Researcher: The target is a PIN domain-containing protein from the Bacteroidota/Chlorobiota group: MSDNVFIDSNIALYLLDTDAEKSAKALNLIKQHPIISTQVVLEVVNICLKKFKFSKADAYLNARLLMNTCTVRLIDETTLTSAFDVSLRYQLSHWDSLIIAAALQNNCTVLYSEDLQHLQIIENHLTILNPFL

The starting binder is a nanobody, numbered sequentially along its chain: QVQLVESGGGLVQAGGSLRLSCAASESIDKFNGVGWFRQAPGPEREFVATIGRLVDYTYYRNSVKGRFTISRDNAKNTVYLQMNNMKPEDTAVYYCAAIDSLRFTDPNQYKYWGQGTQVTVSS

The two are predicted to dock like this:
Amino acid sequence: MSDNVFIDSNIALYLLDTDAEKSAKALNLIKQHPIISTQVVLEVVNICLKKFKFSKADAYLNARLLMNTCTVRLIDETTLTSAFDVSLRYQLSHWDSLIIAAALQNNCTVLYSEDLQHLQIIENHLTILNPFL
Amino acid sequence: QVQLVESGGGLVQAGGSLRLSCAASESIDKFNGVGWFRQAPGPEREFVATIGRLVDYTYYRNSVKGRFTISRDNAKNTVYLQMNNMKPEDTAVYYCAAIDSLRFTDPNQYKYWGQGTQVTVSS
Repeated sequence: MSDNVFIDSNIALYLLDTDAEKSAKALNLIKQHPIISTQVVLEVVNICLKKFKFSKADAYLNARLLMNTCTVRLIDETTLTSAFDVSLRYQLSHWDSLIIAAALQNNCTVLYSEDLQHLQIIENHLTILNPFL
Repeated sequence: QVQLVESGGGLVQAGGSLRLSCAASESIDKFNGVGWFRQAPGPEREFVATIGRLVDYTYYRNSVKGRFTISRDNAKNTVYLQMNNMKPEDTAVYYCAAIDSLRFTDPNQYKYWGQGTQVTVSS
């Protein structure tokens, strides 16, 4: 059985945070070469530019760092279709459902996220964990 | 506080190689990154390269990409800059610096700086 792990953008963003404990936990997870989708990369870039006011050079540098450390997977038509089903079945936002669908598509058994419900099990396969609890 | 000491500068002919070292007084794992900057006579100080805590990732200014390699040895608290195929435009004082933020290309975000080492590339 595959033990693929997916991380949400909110976990990756703790590398940028001043909270040393959460930053260290996020770094440890990312060093294990987890799976992320192109959505996660784009969300990290957007937050760097809009919230943290990084220059384009630094925002893209950090996105490349993340892409070189993690395994990047594409959002495709199959991912989108799965996300529609997940959104309706679990009553989740479109964007959250797309994160979950990408994790399912890549045979992940764990999705690390701070903003989703800790210990929720999706499709009897994917467990959502908050790594800071 | 943290002290950074550069070494390895000197005179080299065009096409030659030099290796710069940046020795830190504390563990370099403490910082988000260590970078190299350079200042040529007259011009502003410019970013050259950075290496982050994630040792698989490095970033270079375009003009040195493929010629320079930044690396680190955590056991020796040392960051290296291997400079190959050097050109006269690489002539500068080279500084290493340490940063706690992820704004690696902004010199104003680097908290600790070395004293610099002169590199001169002759024709």

Modeller: All structures and binding changes here are computed predictions, not measurements.

Researcher: How would editing the binder's Tyr57 to Glu change the interaction?

Modeller: It is predicted to weaken it. Tyr57, in CDR2, lies against the target's helical Leu61 and Leu65 and hydrogen-bonds to Leu61's backbone. With Glu, no reliable pose emerges. A charged carboxylate probably makes a poor substitute for a ring covering leucines.

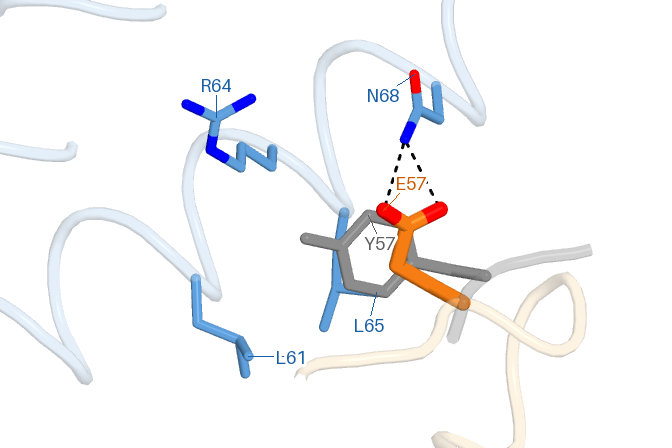
Binder Tyr57 to Glu, with the old side chain gray, the new one orange, and target Leu61, Arg64, Leu65 and Asn68 blue. Here and below, any dashes link polar atoms that lie close in one sampled model; the text goes by what most predictions agree on, which may be fewer bonds.

Researcher: Would Thr50 to Phe, Tyr59 to Ile and Phe104 to Lys together hurt how the binder sticks?

Modeller: Yes, they're predicted to hurt. Tyr59 in CDR2 and Phe104 in CDR3 rest against target Leu61, which Thr50 only grazes. The variant can't be placed confidently. Removing two rings around that leucine may be costly, but no single edit can be blamed.

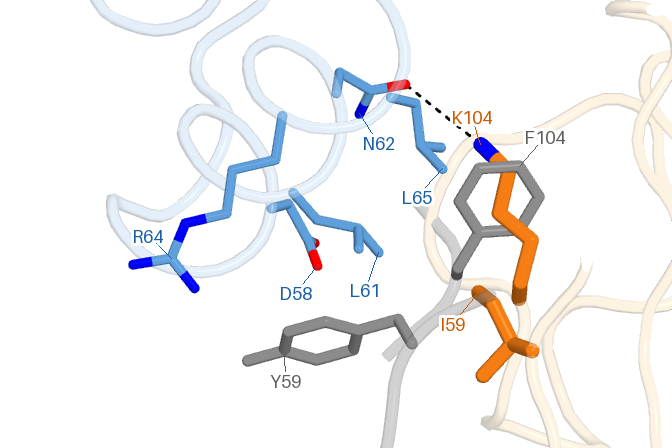
Phe104 to Lys and Tyr59 to Ile, near target Asp58 and Leu61.

Researcher: Does the binder lose or gain affinity with Tyr57 to Met, Leu102 to His and Thr105 to Lys?

Modeller: It loses predicted affinity. In CDR3, Leu102 nestles among target Leu15, Leu16, Phe54 and Asn62, while Thr105 hydrogen-bonds to target Asp58. Histidine may be too polar there and lysine too long, though the new pose is uncertain and the effects are inseparable.

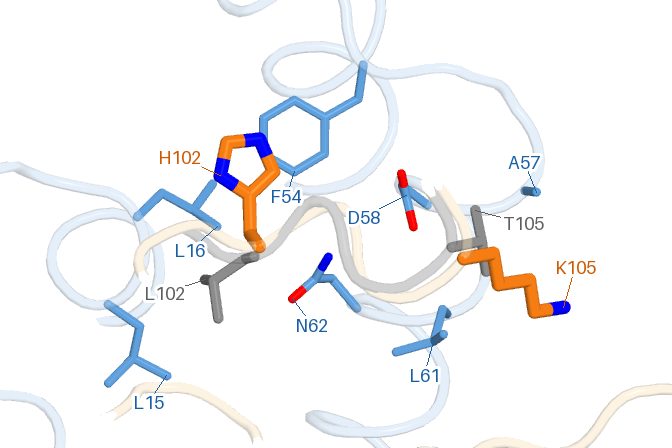
Leu102 to His and Thr105 to Lys, overlaid on the earlier pose near target Leu15, Leu16, Phe54 and Asp58.

Researcher: Should Tyr59 to Arg count as a gain-of-binding edit?

Modeller: No, the model has it losing binding, with no dependable pose. The binder's tyrosine covers target Leu61. Arginine would put a positive charge on that hydrophobic spot, near target Arg64, which might repel it.

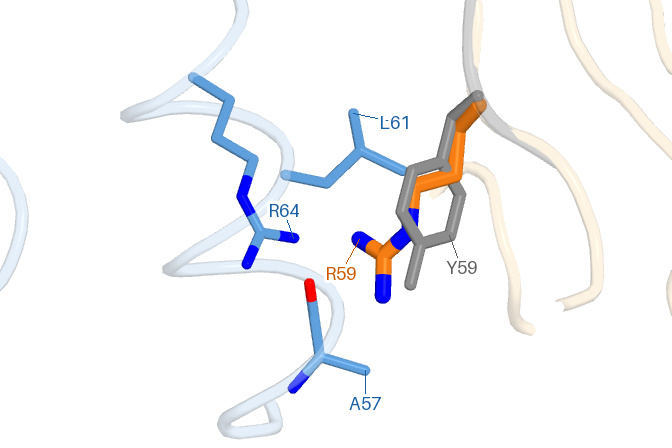
Tyr59 to Arg, overlaid on the earlier pose near target Ala57, Leu61 and Arg64.

Researcher: What would Arg103 to Asn, in CDR3, do to the interaction?

Modeller: It should weaken it. Arg103 hydrogen-bonds to the backbone of target Phe52 and leans on Phe54 in the adjoining loop. Asparagine is probably too short to do both, although its placement is unresolved.

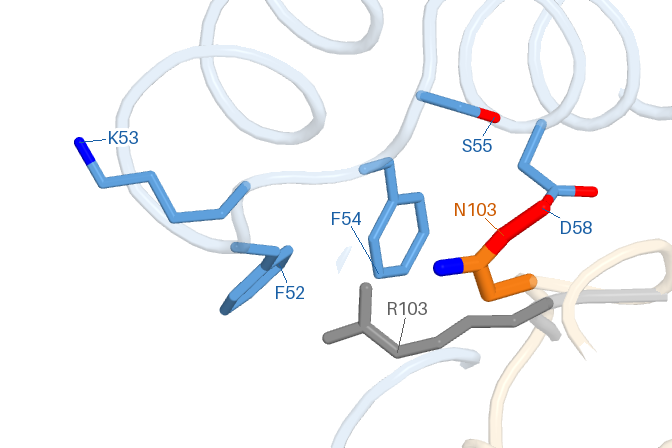
Arg103 to Asn, near target Phe52, Lys53 and Phe54.

Researcher: Would Arg103 to Ser hurt binding?

Modeller: Yes, that's the prediction, again without a trustworthy pose. Serine can hydrogen-bond, but has even less reach toward target Phe52 and little surface to offer Phe54. The starting design remains the incumbent.

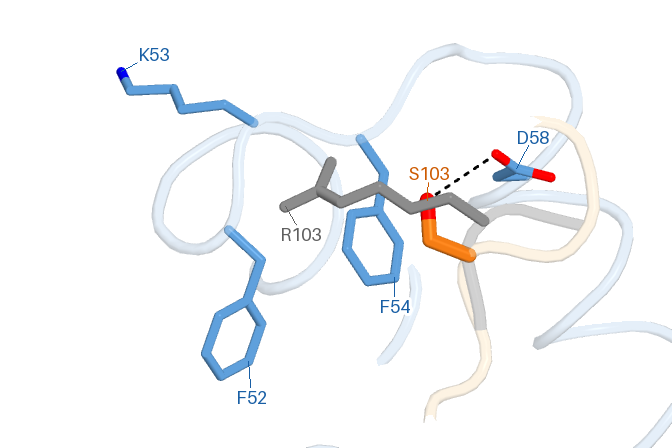
Arg103 to Ser, near target Phe52, Phe54 and Asp58.

Researcher: Does affinity fall or rise with Tyr57 to Phe, Leu102 to Tyr and Lys111 to Gly?

Modeller: Predicted affinity rises, and this design becomes the incumbent. Phe57 gives up the hydrogen bond but still covers target Leu61 and Leu65. Tyr102 keeps leucine's contacts, including its backbone hydrogen bond to target Asn62, and also reaches Leu65. Binder position 111, in CDR3, makes no lasting contact either way. The larger ring at 102 may fill the hydrophobic patch better, but its contribution isn't isolated.

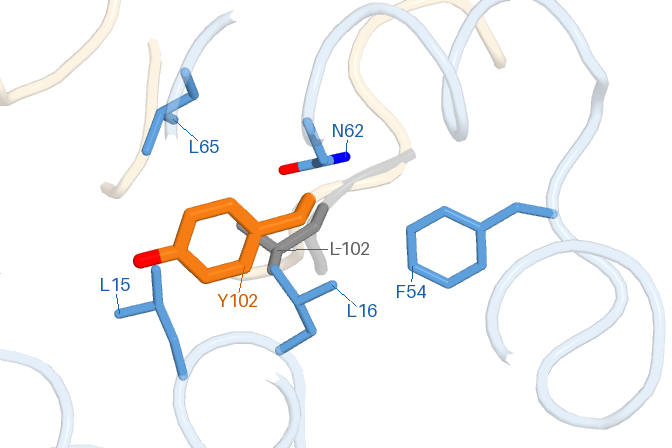
Leu102 to Tyr, among target Leu15, Leu16, Phe54, Asn62 and Leu65.

Researcher: Is a design with Tyr102 to Asn, Arg103 to Pro and Asp106 to Tyr a gain-of-binding variant?

Modeller: No, computed binding drops sharply, and no pose is convincing. The binder gives up its ring against target Leu15 and Leu16 and its arginine reaching Phe52, while proline may distort CDR3. Asp106 only brushes target Asp58, so its share is unclear.

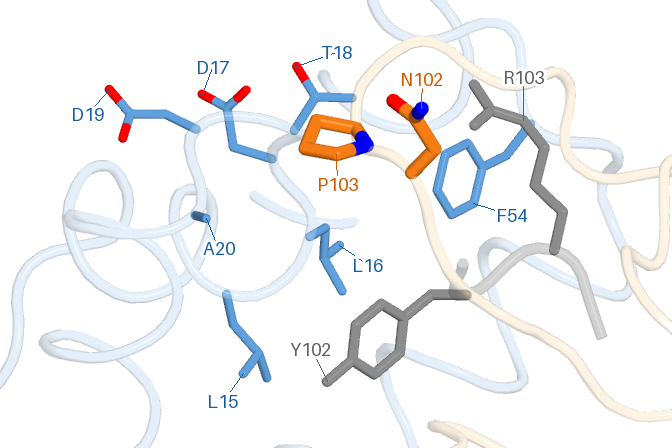
Tyr102 to Asn and Arg103 to Pro, overlaid on the earlier pose near target Leu15, Leu16 and Phe54.

Researcher: How would the binder's Leu54 to Ile change the interaction?

Modeller: It likely wouldn't change predicted binding, so leucine stays. In the incumbent, this CDR2 residue touches target Lys31 and Leu65, whereas isoleucine meets Leu27 instead. That looks like an even trade of nonpolar contacts.

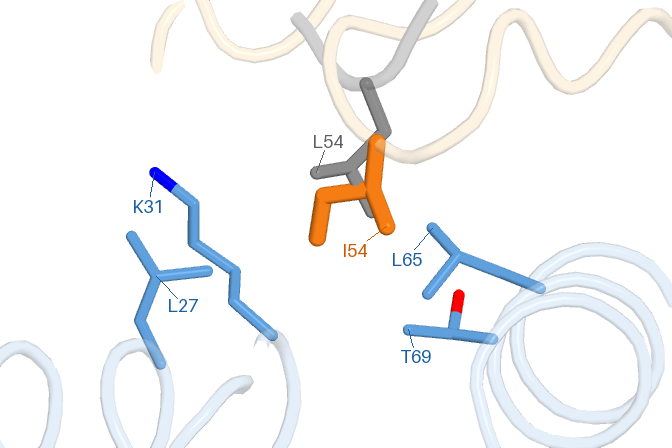
Leu54 to Ile, near target Leu27, Lys31, Leu65 and Thr69.

Researcher: Would Val55 to Asp, in CDR2, hurt how the binder sticks?

Modeller: No, it's expected to help, and it joins the incumbent. Valine has no steady contact, while aspartate lightly touches target His33, Asn68 and Thr69. Binder Leu54 meanwhile loses target Lys31. Aspartate may suit this polar edge, but such faint contacts don't fully explain the gain.

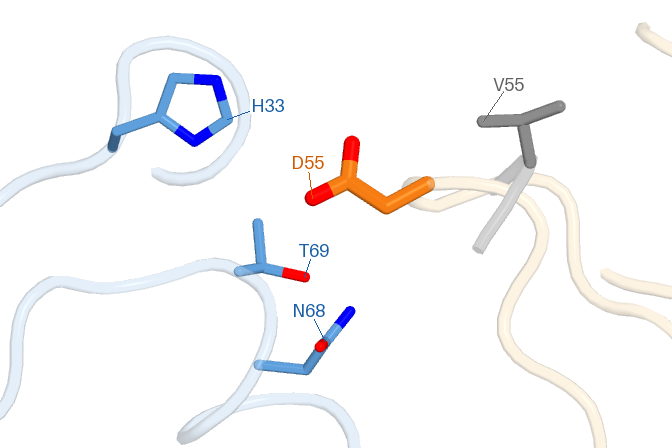
Val55 to Asp, near target His33, Asn68 and Thr69.

Researcher: Does Phe104 to Ile lose or gain affinity relative to that incumbent?

Modeller: It loses affinity in the model. Both residues touch target Leu61 and hydrogen-bond through their backbone to target Asp58, so the contacts don't account for it. Perhaps a broad ring covers the leucine better than a branched chain.

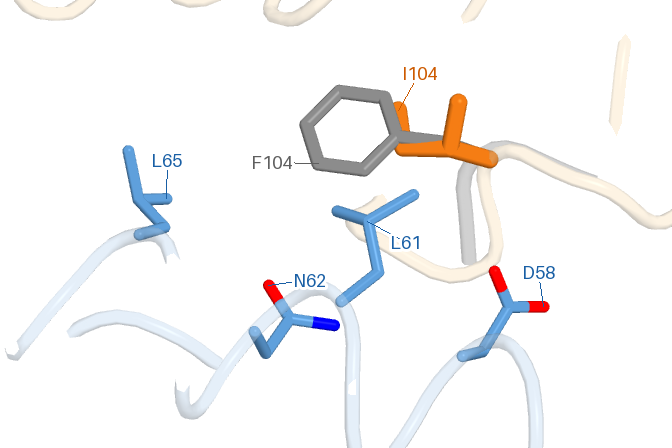
Phe104 to Ile, near target Asp58, Leu61, Asn62 and Leu65.

Researcher: On this incumbent, should Arg103 to Asn be considered a gain-of-binding edit?

Modeller: No, a large loss is predicted, with no settled pose. Arginine still bonds to target Phe52's backbone and lies against Phe54, and the edits carried forward apparently can't compensate for losing that reach.

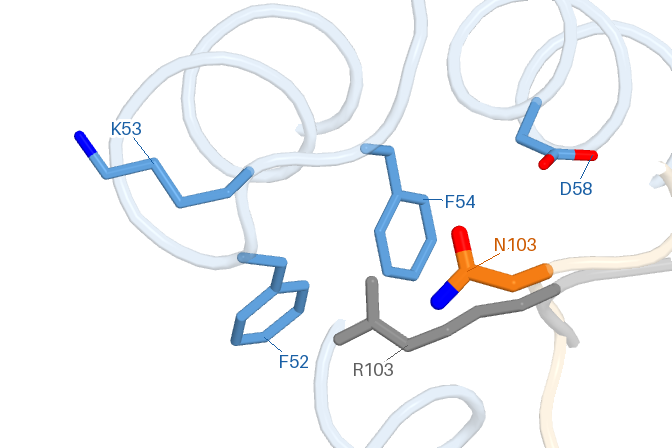
Arg103 to Asn, beside target Phe52, Lys53, Phe54 and Asp58.

Researcher: How would Lys30 to Ser, Asp55 to Gly and Phe57 to Tyr change the binder's hold?

Modeller: They're predicted to weaken it. Position 30, in CDR1, has no stable contact before or after. Gly55 loses aspartate's light polar touches, and Tyr57 keeps target Leu61, Arg64 and Asn68 but drops Leu65. Either loss could contribute.

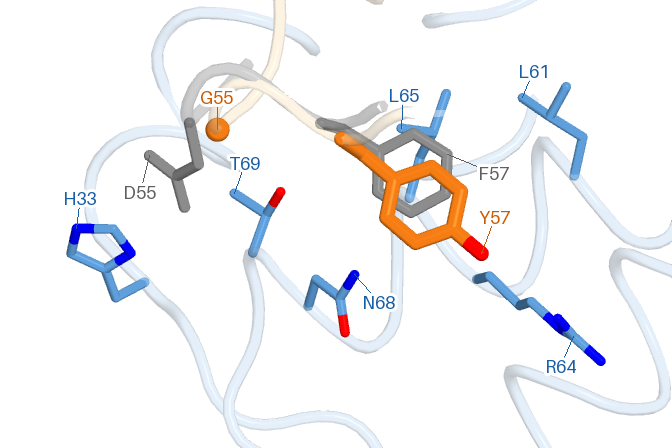
Phe57 to Tyr and Asp55 to Gly, near target His33, Leu61, Leu65 and Thr69.

Researcher: Would Asp55 to Ile, Tyr59 to Asn and Phe104 to Tyr hurt binding?

Modeller: Yes, they're predicted to hurt badly, leaving the pose in doubt. Isoleucine brings a greasy group to the target's polar edge, asparagine removes a ring from target Leu61, and tyrosine adds a hydroxyl near that leucine. Any of these might matter.

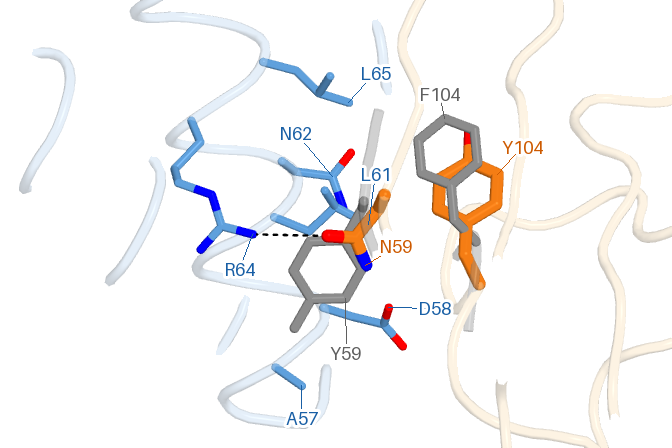
Phe104 to Tyr and Tyr59 to Asn, near target Asp58, Leu61 and Arg64.

Researcher: Is affinity lost or gained with Tyr59 to Val, Tyr102 to Trp and Arg103 to Asn?

Modeller: Modelled affinity falls steeply, and the binder has no clear placement. Arg103 to Asn does that alone, so we learn little about whether valine can cover target Leu61 or tryptophan can fit against target Leu15 and Leu16.

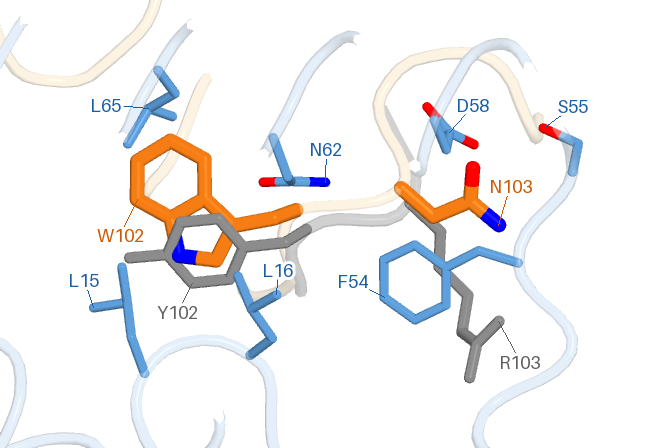
Tyr102 to Trp and Arg103 to Asn, overlaid on the earlier pose near target Leu15, Leu16, Phe54 and Asn62.

Researcher: Should the binder's Gly52 to Val be considered a gain-of-binding edit?

Modeller: Yes, it brings a large predicted gain and is kept. Glycine at this CDR2 position makes no steady contact, whereas valine presses against target Leu65. Binder Asp55 also gains a hydrogen bond to target Thr69. Valine plausibly fills a hydrophobic gap and steadies the loop.

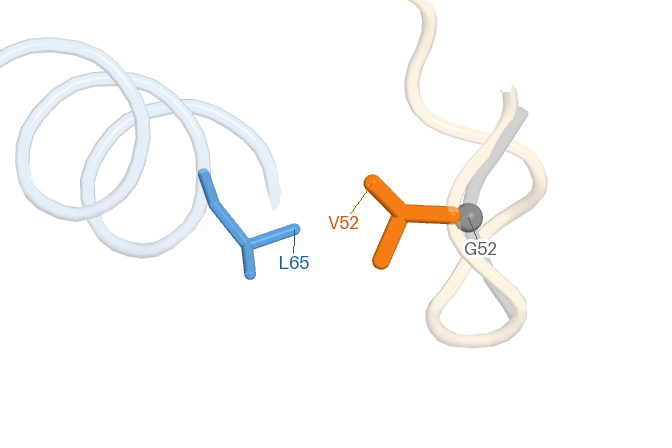
Gly52 to Val, beside target Leu65.

Researcher: Which design is best overall?

Modeller: The one carrying Val52, Asp55, Phe57, Tyr102 and Gly111: QVQLVESGGGLVQAGGSLRLSCAASESIDKFNGVGWFRQAPGPEREFVATIVRLDDFTYYRNSVKGRFTISRDNAKNTVYLQMNNMKPEDTAVYYCAAIDSYRFTDPNQYGYWGQGTQVTVSS

It is predicted to bind far better than the start, with a confidently modelled interface.

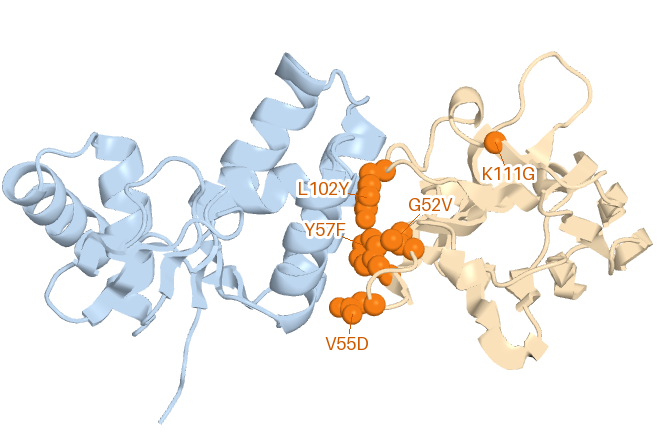
The final complex, with the target pale blue, the binder pale orange and side chains that differ from the start as orange spheres.

Researcher: What does this target want from a binder?

Modeller: The predictions favor hydrophobic cover for the target helix bearing Leu61 and Leu65, supplied by binder Val52 and Leu54 and the rings of Phe57, Tyr59 and Phe104. Isoleucine does about as well at 54. At the polar edge, they favor Asp55 bonding to target Thr69.

In CDR3, the favored design sets bulky Tyr102 against target Leu15, Leu16 and Phe54, though neither it nor Phe57 is tested alone. Long Arg103 reaches target Phe52's backbone, while Thr105 and the backbone of Phe104 hydrogen-bond to target Asp58.

The predictions argue against shortening Arg103, swapping Phe104's ring for isoleucine, or putting charge over the target's leucines, as with Glu57 or Arg59 in the binder.